# Designing a minibinder against a bacterial GFA family protein

Our target was a bacterial GFA family protein: MTQTHYIARCHCGGVQLALTFPEGVNNVRRCDCSMCRRRGAPVASVSLANLKLVSGAELTSCYQFNTHTAKHYFCSRCGIYTHHQRRSNPEEYGVNLGCIDDLDPFTFKDAPVMDGINHPADREAS

Our starting minibinder was: MSYKEQIEILDYISKFLWPIYRRLKEEYRKKGGKSKRLKKMINEVSFMQGYLESIEDDLDYKLMLQ

Here is the predicted structure of the unmutated complex.
């Protein structure tokens, strides 16, 4: 039986999300862009309809920069990034899987890295 | 080519990828989530979107710091 429903929460517990992954958690990824390198989180995506903010709207802050394309949400009380509305796919949220108590984020060691900064062609062979 | 121009090109590509992604997911659902070919196609498009997103975010960050 594949678990499809999850609760994500920030560290202080004030921000809580109800998540539905219709096929279970899949397509986990990491990214080396300016935001993601600072957060270090494994991410999976859900449609906008499959994420509900259950509590903590008053604690949920949104960060955007420059062109204001992607929307990055974090708890204003504890600082933990919880989810973001994707830049390249605005009908999806990316979710910080580290916020899901039922998942061990360290099991995603083989998740691909979206390496826009450190593309394989730019790395020296060793 | 300026960072702004590079972002505009990548945004153009992304705008075409999203409808394709949506269509592939719809077709996959219609086939009961069992088509390995459609699943592979969906995953490849998703990977391209993630790569473009990473590049665009970095370019946008560089513009912010100018």
């Amino acid at each position: 039986m594949t678990q499809t429903h999850y609760i994500a929460r920030c560290h202080c517990g004030g921000v809580q999300l109800a998540l539905t992954f219709p096929e279970g958690v899949n397509n986990v990824r990491r990214c080396d862009c300016s935001m993601c390198r600072r957060r270090g989180a494994p991410v999976a995506s859900v449609s906008l309809a499959n994420l509900k903010l259950v509590s903590g709207a008053e604690l949920t802050s949104c960060y955007q920069f420059n062109t204001h394309t992607a929307k990055h949400y974090f708890c204003s009380r504890c600082g933990i990034y919880t989810h973001h509305q994707r830049r390249s796919n605005p009908e999806e949220y990316g979710v910080n899987l580290g916020c899901i108590d039922d998942l061990d984020p360290f099991t995603f060691k083989d998740a691909p890295v979206m390496d826009g900064i450190n593309h394989p062609a730019d790395r020296e062979a060793s | 080519m300026s960072y702004k121009e590079q972002i505009e090109i990548l945004d153009y590509i992304s705008k075409f990828l999203w409808p394709i992604y949506r269509r592939l997911k719809e077709e996959y659902r219609k086939k009961g989530g069992k088509s390995k070919r459609l699943k592979k196609m969906i995953n490849e498009v998703s990977f391209m979107q993630g790569y473009l997103e990473s590049i665009e975010d970095d370019l946008d960050y560089k513009l912010m710091l100018q």

Every structure and binding effect here was predicted by computation, and none was measured.

## 1. Positions 60 and 64

We began with D to Y at position 60 and M to Y at position 64, in the binder's second helix. Both original residues lay against target F65 and N66, and D60 also hydrogen-bonded to target N66 and T67 and paired with R87.

This sequence was predicted to bind about as tightly as the starting design, which remained our reference, the best so far. Neither tyrosine could be placed reliably, so contacts offered no explanation.

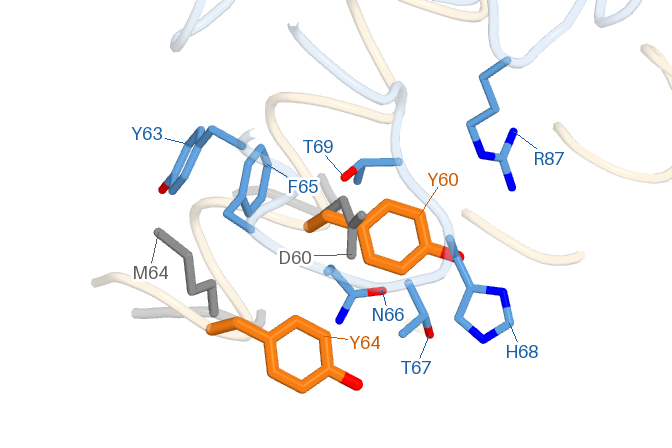
D to Y at position 60 and M to Y at position 64 near target F65, N66 and R87, with old side chains gray, new ones orange and target residues blue. In every panel, a dashed line is a polar contact in that particular model; the text follows the consensus of the predictions, so the two can differ.

## 2. Position 50

Next came G to L at position 50, where the second helix only grazed target R86 and M114.

Checked in silico, it looked like an upgrade and became the reference. Leucine rested against target R29, R86 and M114, probably filling space beside the methionine and the arginines' hydrocarbon stems.

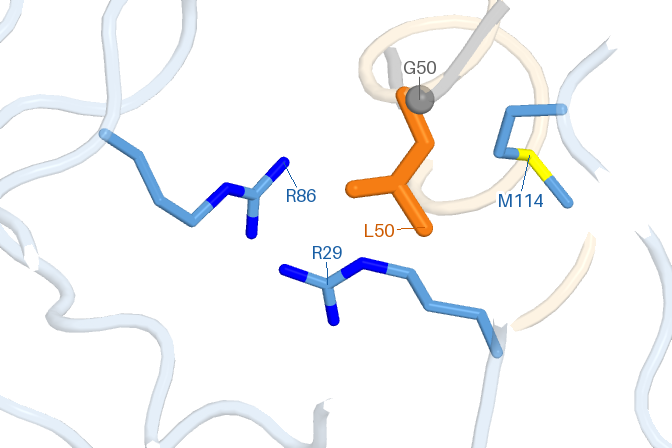
G to L at position 50, with target R29, R86 and M114.

## 3. Position 21

In the first helix, Y to L at position 21 replaced a hydrogen-bond partner of target E92.

The substitution neither helped nor hurt predicted binding, and was dropped. Leucine made no lasting target contact, though new hydrogen bonds elsewhere, to target R86 and S88, may have compensated.

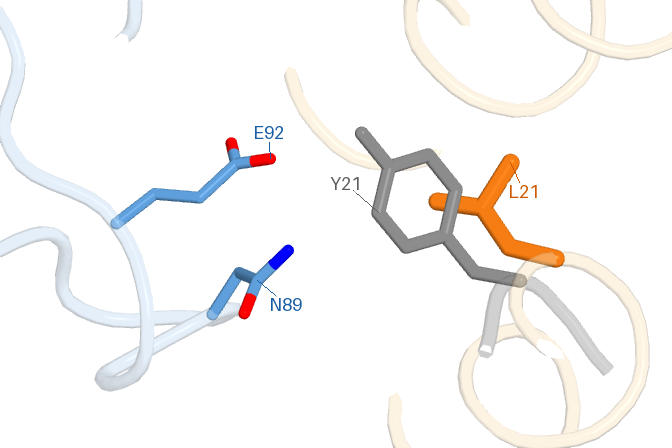
Y to L at position 21, with target N89 and E92.

## 4. Position 57

D to L at position 57 replaced a second-helix aspartate that touched target C33 and formed a salt bridge with R87.

This binder was predicted to underperform the reference and was set aside. Its placement was uncertain, but losing an acid beside the target's arginine was a plausible cause.

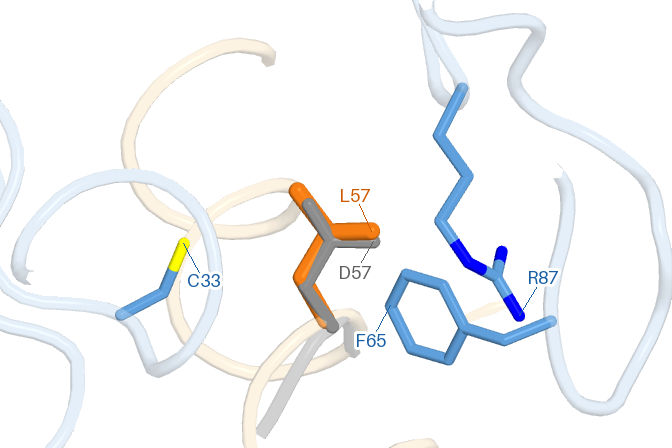
D to L at position 57, with target C33, F65 and R87.

## 5. Positions 18 and 28

This design combined W to L at position 18 with Y to R at position 28, both in the first helix. The tryptophan had leaned on target N89 and E91, and the tyrosine had hydrogen-bonded to target E23.

Together they strengthened modelled binding and were kept. Leucine retained target N89, while arginine formed a salt bridge with target E23. That charge pair may have helped, though neither substitution was tested alone.

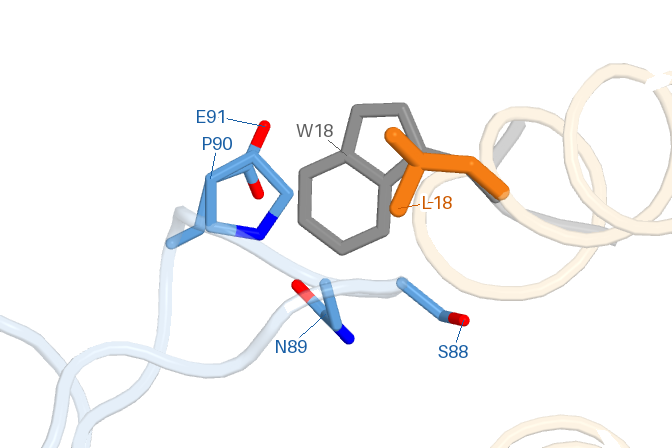
W to L at position 18, with target N89, P90 and E91.

## 6. Positions 50 and 53

In the second helix, we had L to F at position 50 and E to K at position 53. The leucine had contacted target R29, R86 and M114. The glutamate had lain along target R86 through S88, pairing with R86 and hydrogen-bonding to the S88 backbone.

The sequence was predicted to bind far more loosely and was discarded. No reliable arrangement emerged. Lysine may have been repelled by the target's arginines, or phenylalanine may have been too bulky.

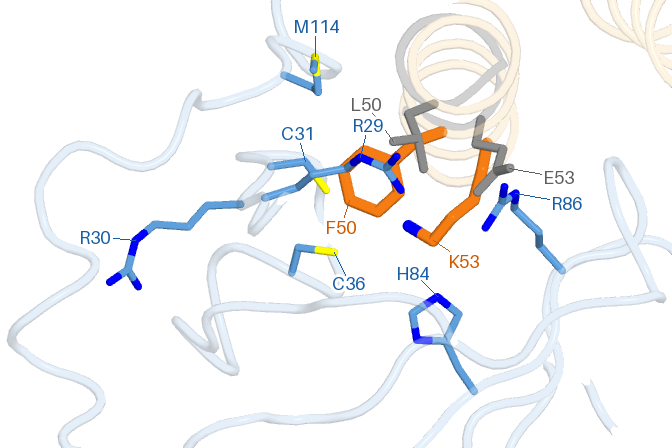
L to F at position 50 and E to K at position 53, with target R29, R86 and M114.

## 7. Positions 28 and 57

R to K at position 28 came with D to E at position 57. The arginine had paired with target E23, and the aspartate had met target C33 and R87.

In silico this looked like a wash, so the reference stood. Both salt bridges survived, and the longer glutamate also reached target F65 and H72. Extra contacts, then, did not guarantee a predicted gain.

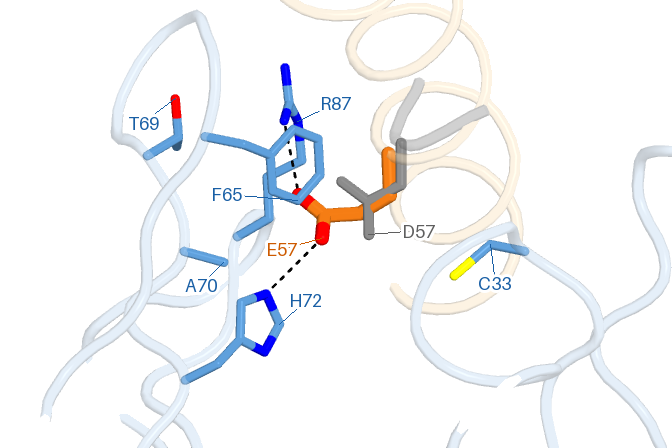
D to E at position 57, with target C33, F65, H72 and R87.

## 8. Positions 7 and 53

Here we had I to Q at position 7 and E to R at position 53. The first-helix isoleucine had only brushed target R87, whereas the glutamate had engaged target R86 through S88.

The pair hurt computed binding badly and was rejected. The model gave no dependable geometry, but a positive charge facing target R86 was again a suspect.

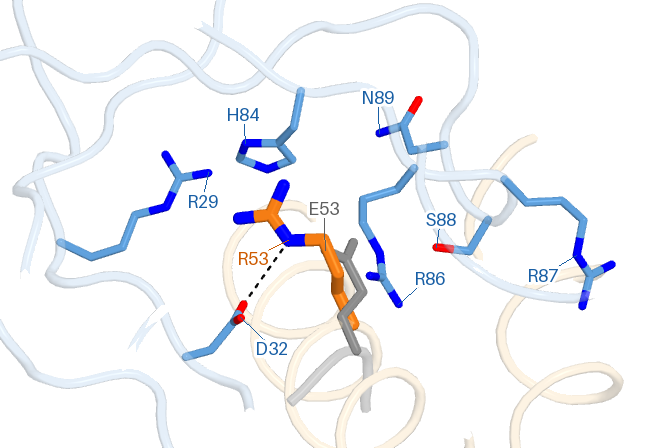
E to R at position 53, with target R86, R87 and S88.

## 9. Positions 56 and 58

Along the second helix came E to L at position 56 and D to E at position 58. Binder E56 had paired with target R87. Binder D58 had touched target C33, I117 and the S34 backbone, close to the negative D32.

This binder was predicted to outbind the reference and replaced it. Leucine still lay against target R87. Glutamate kept target S34 and I117, reached G116 and no longer crowded D32. Reduced repulsion may have contributed, though the two effects could not be separated.

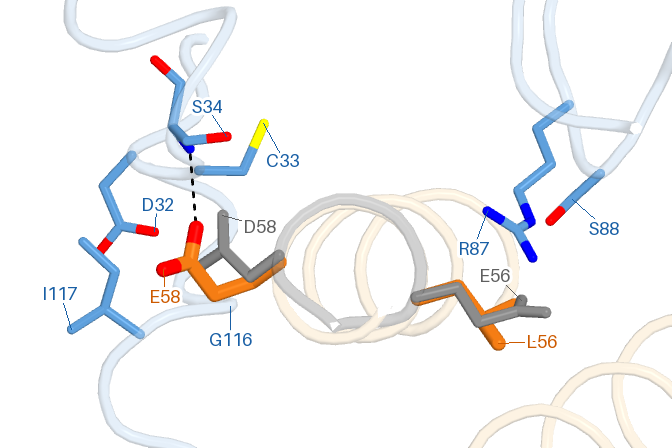
E to L at position 56 and D to E at position 58, with target D32, S34, R87 and G116.

## 10. Positions 28 and 53

R to K at position 28 and E to N at position 53 changed the salt-bridge partners of target E23 and R86, respectively.

They greatly weakened predicted binding, and neither was kept. Lysine preserved its bridge, while asparagine touched target R86 without the charge pairing or the S88 backbone bond. That made position 53 the likelier cause.

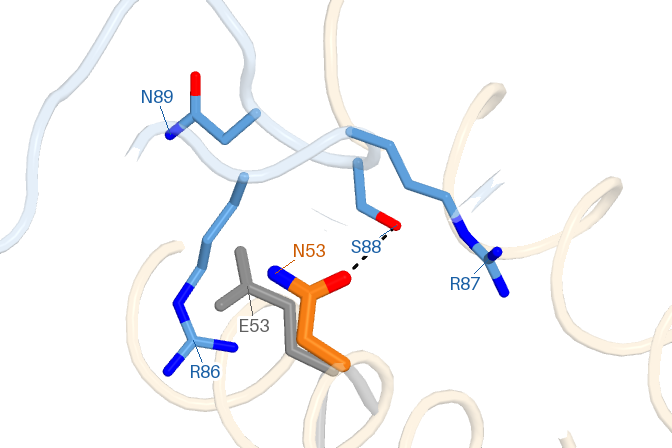
E to N at position 53, with target R86 and S88.

## 11. Position 46

S to D at position 46 altered a second-helix serine with no consistent target contact.

The sequence containing it was predicted to bind more tightly and became the reference. Aspartate formed a salt bridge with target R86, which apparently outweighed having the target's negative E92 nearby.

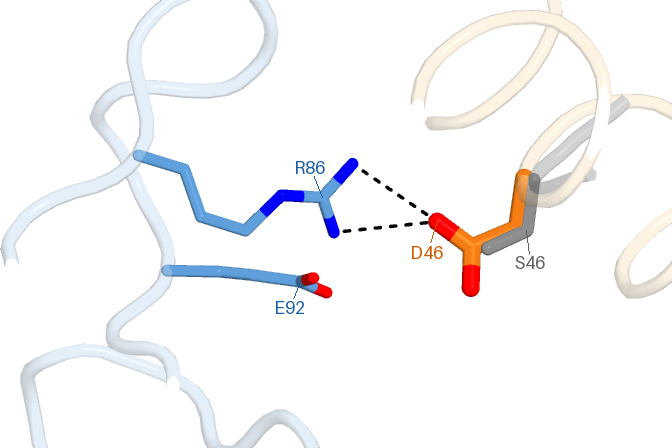
S to D at position 46, with target R86 and E92.

## 12. Positions 50 and 56

We then had L to Y at position 50 and L to E at position 56. The first leucine had nestled among target R29, R86 and M114, and the second against target R87.

Checked computationally, this looked like a major downgrade and was dropped. Tyrosine added hydrogen bonds to target R29 and S45, and glutamate regained its bridge to target R87, so the new side chains' contacts did not explain the loss. One possibility was that position 50 accommodated aromatic rings poorly.

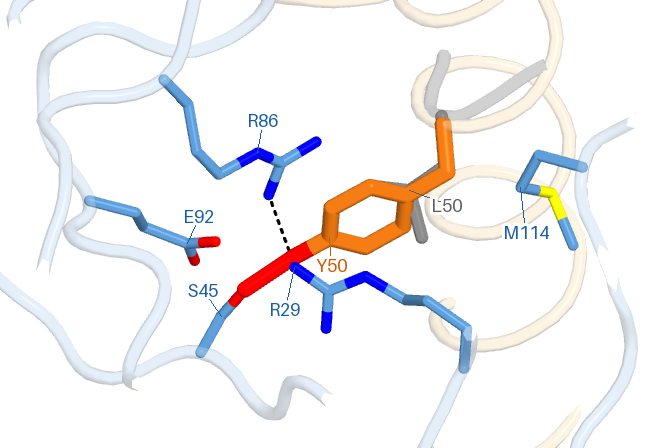
L to Y at position 50, with target R29, S45, R86 and M114.

## 13. Positions 47 and 53

F to V at position 47 accompanied E to L at position 53. The second-helix phenylalanine had lightly touched target N27, P112 and M114, while the glutamate had held target R86 and S88.

On evaluation, the pair sharply hurt predicted binding and was discarded. Valine only skimmed target M114. Leucine lay against target R86 and R87, but such packing probably could not replace the glutamate's polar bonds.

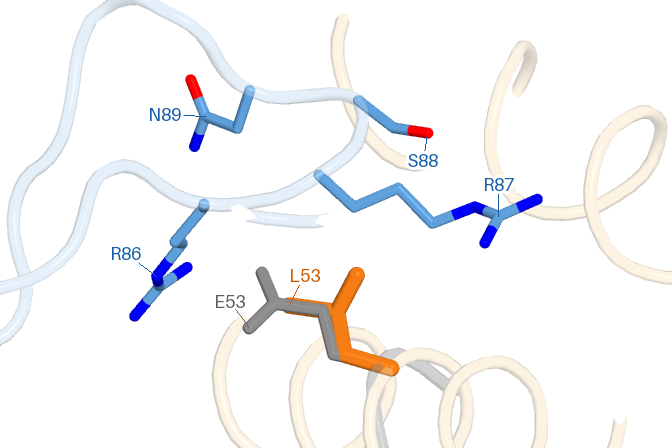
E to L at position 53, with target R86, R87 and S88.

## 14. Positions 21 and 53

This design carried Y to H at position 21 and E to M at position 53. The tyrosine had bonded to target E92, and the glutamate to target R86 and S88.

The binder was predicted to fall far short of the reference, which stayed. Both new residues made only glancing contacts. Since losing binder Y21 had been tolerated earlier, the missing glutamate seemed more important.

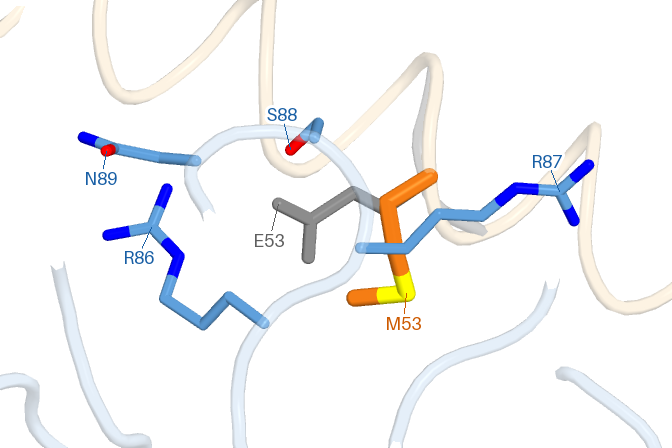
E to M at position 53, with target R86, R87 and S88.

## 15. Position 54

S to V at position 54 replaced a second-helix serine that hydrogen-bonded to the target backbone at M114 and G116.

The substitution weakened modelled binding and was not retained. Valine touched target C31, C33, M114 and G116 but had no hydroxyl, probably leaving backbone groups covered without a bonding partner.

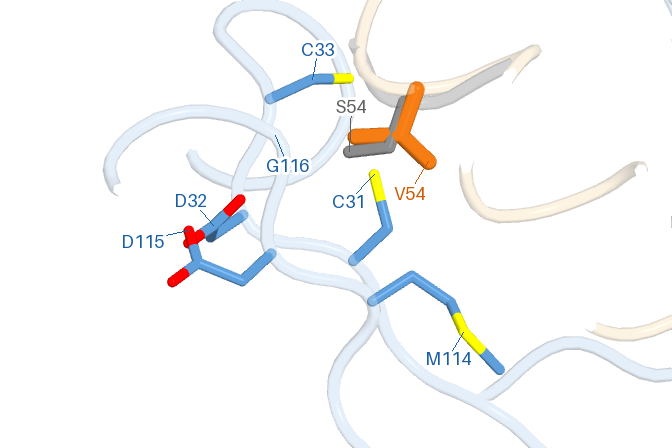
S to V at position 54, with target C31, C33, M114 and G116.

## 16. Positions 14, 33, 49 and 63

Four substitutions arrived together: S to A at position 14, G to N at position 33, Q to L at position 49 and L to D at position 63. Binder S14 and Q49, one on each helix, had hydrogen-bonded to target S88. The loop glycine had no stable target contact, and the second-helix leucine had grazed target N66.

This sequence was predicted to bind more tightly, and all four were carried forward. Alanine and leucine only brushed target S88, and asparagine remained unengaged. Aspartate hydrogen-bonded to target N66, while binder D60 regained target T67. A better fit to that loop was plausible, but no single substitution could take the credit.

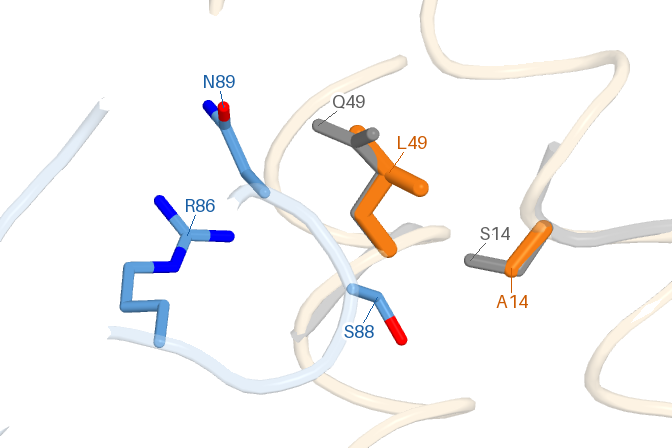
S to A at position 14 and Q to L at position 49, with target R86, S88 and N89.

## 17. Positions 18, 39, 51 and 62

Another design combined L to M at position 18, K to Y at position 39, Y to L at position 51 and K to A at position 62. The leucine had touched target N89, and the tyrosine target M114 and D115. The second-helix lysines had paired with target E23 and D122, respectively.

In silico it looked like a draw, leaving the reference unchanged. Methionine kept target N89, leucine kept target D115, and both salt bridges vanished. The new tyrosine lay against target E23 and hydrogen-bonded to N26, perhaps offsetting those losses.

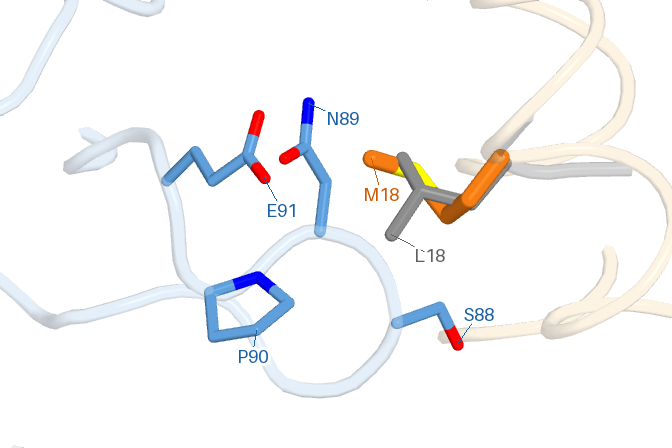
L to M at position 18, with target N89, P90 and E91.

## 18. Position 11

D to N at position 11 changed a first-helix aspartate paired with target R87.

It neither helped nor hurt computed binding and was not adopted. Asparagine made no persistent target contact. Binder D57 and D60 also paired with that arginine, which may have made this bridge dispensable.

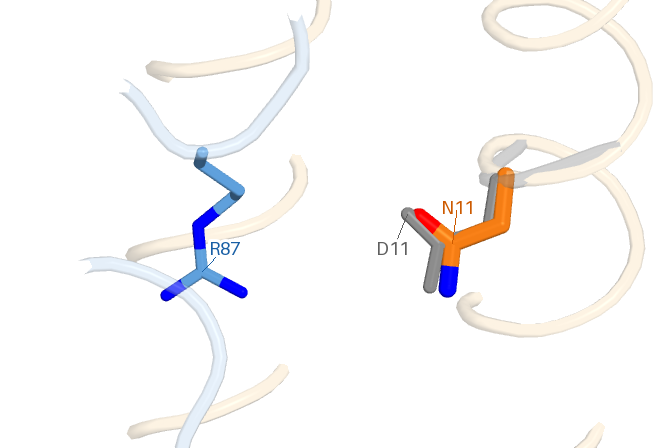
D to N at position 11, with target R87.

## What the predictions favored

The overall best was design 16, which included the substitutions from designs 2, 5, 9 and 11 and was predicted to bind far better than the start.

Its sequence was: MSYKEQIEILDYIAKFLLPIYRRLKEERRKKGNKSKRLKKMINEVDFMLLYLESILDELDYKDMLQ

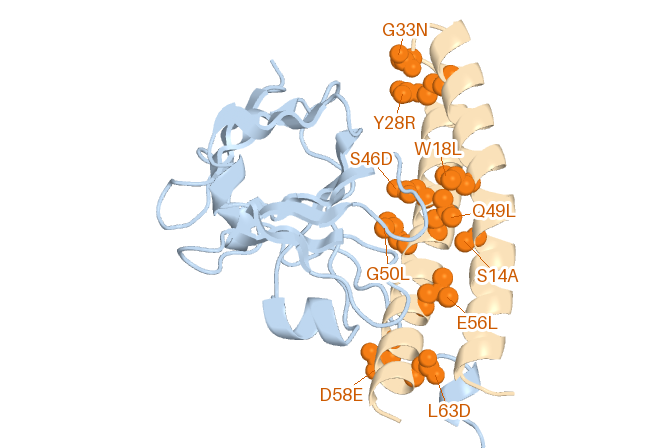
The whole final complex, with the target pale blue, the binder pale orange and side chains that differ from the start as orange spheres.

So what did this target want? The predictions favored an acidic second helix facing target R86 and R87. Binder E53 stood out: every design replacing it fared far worse, although each carried another substitution. Aspartate was favored at binder position 46, an acid at 57, and serine at 54 for bonding to the target backbone.

Beside these polar contacts, leucine at binder position 50 supplied useful packing. Binder L18, R28, L56, E58 and D63 belonged to favored combinations, without individual proof, while positions 11 and 21 were more forgiving.

The predictions argued against positive or neutral residues at binder position 53, against hydrophobic replacements at 54 and 57, and, less certainly, against aromatic rings at 50.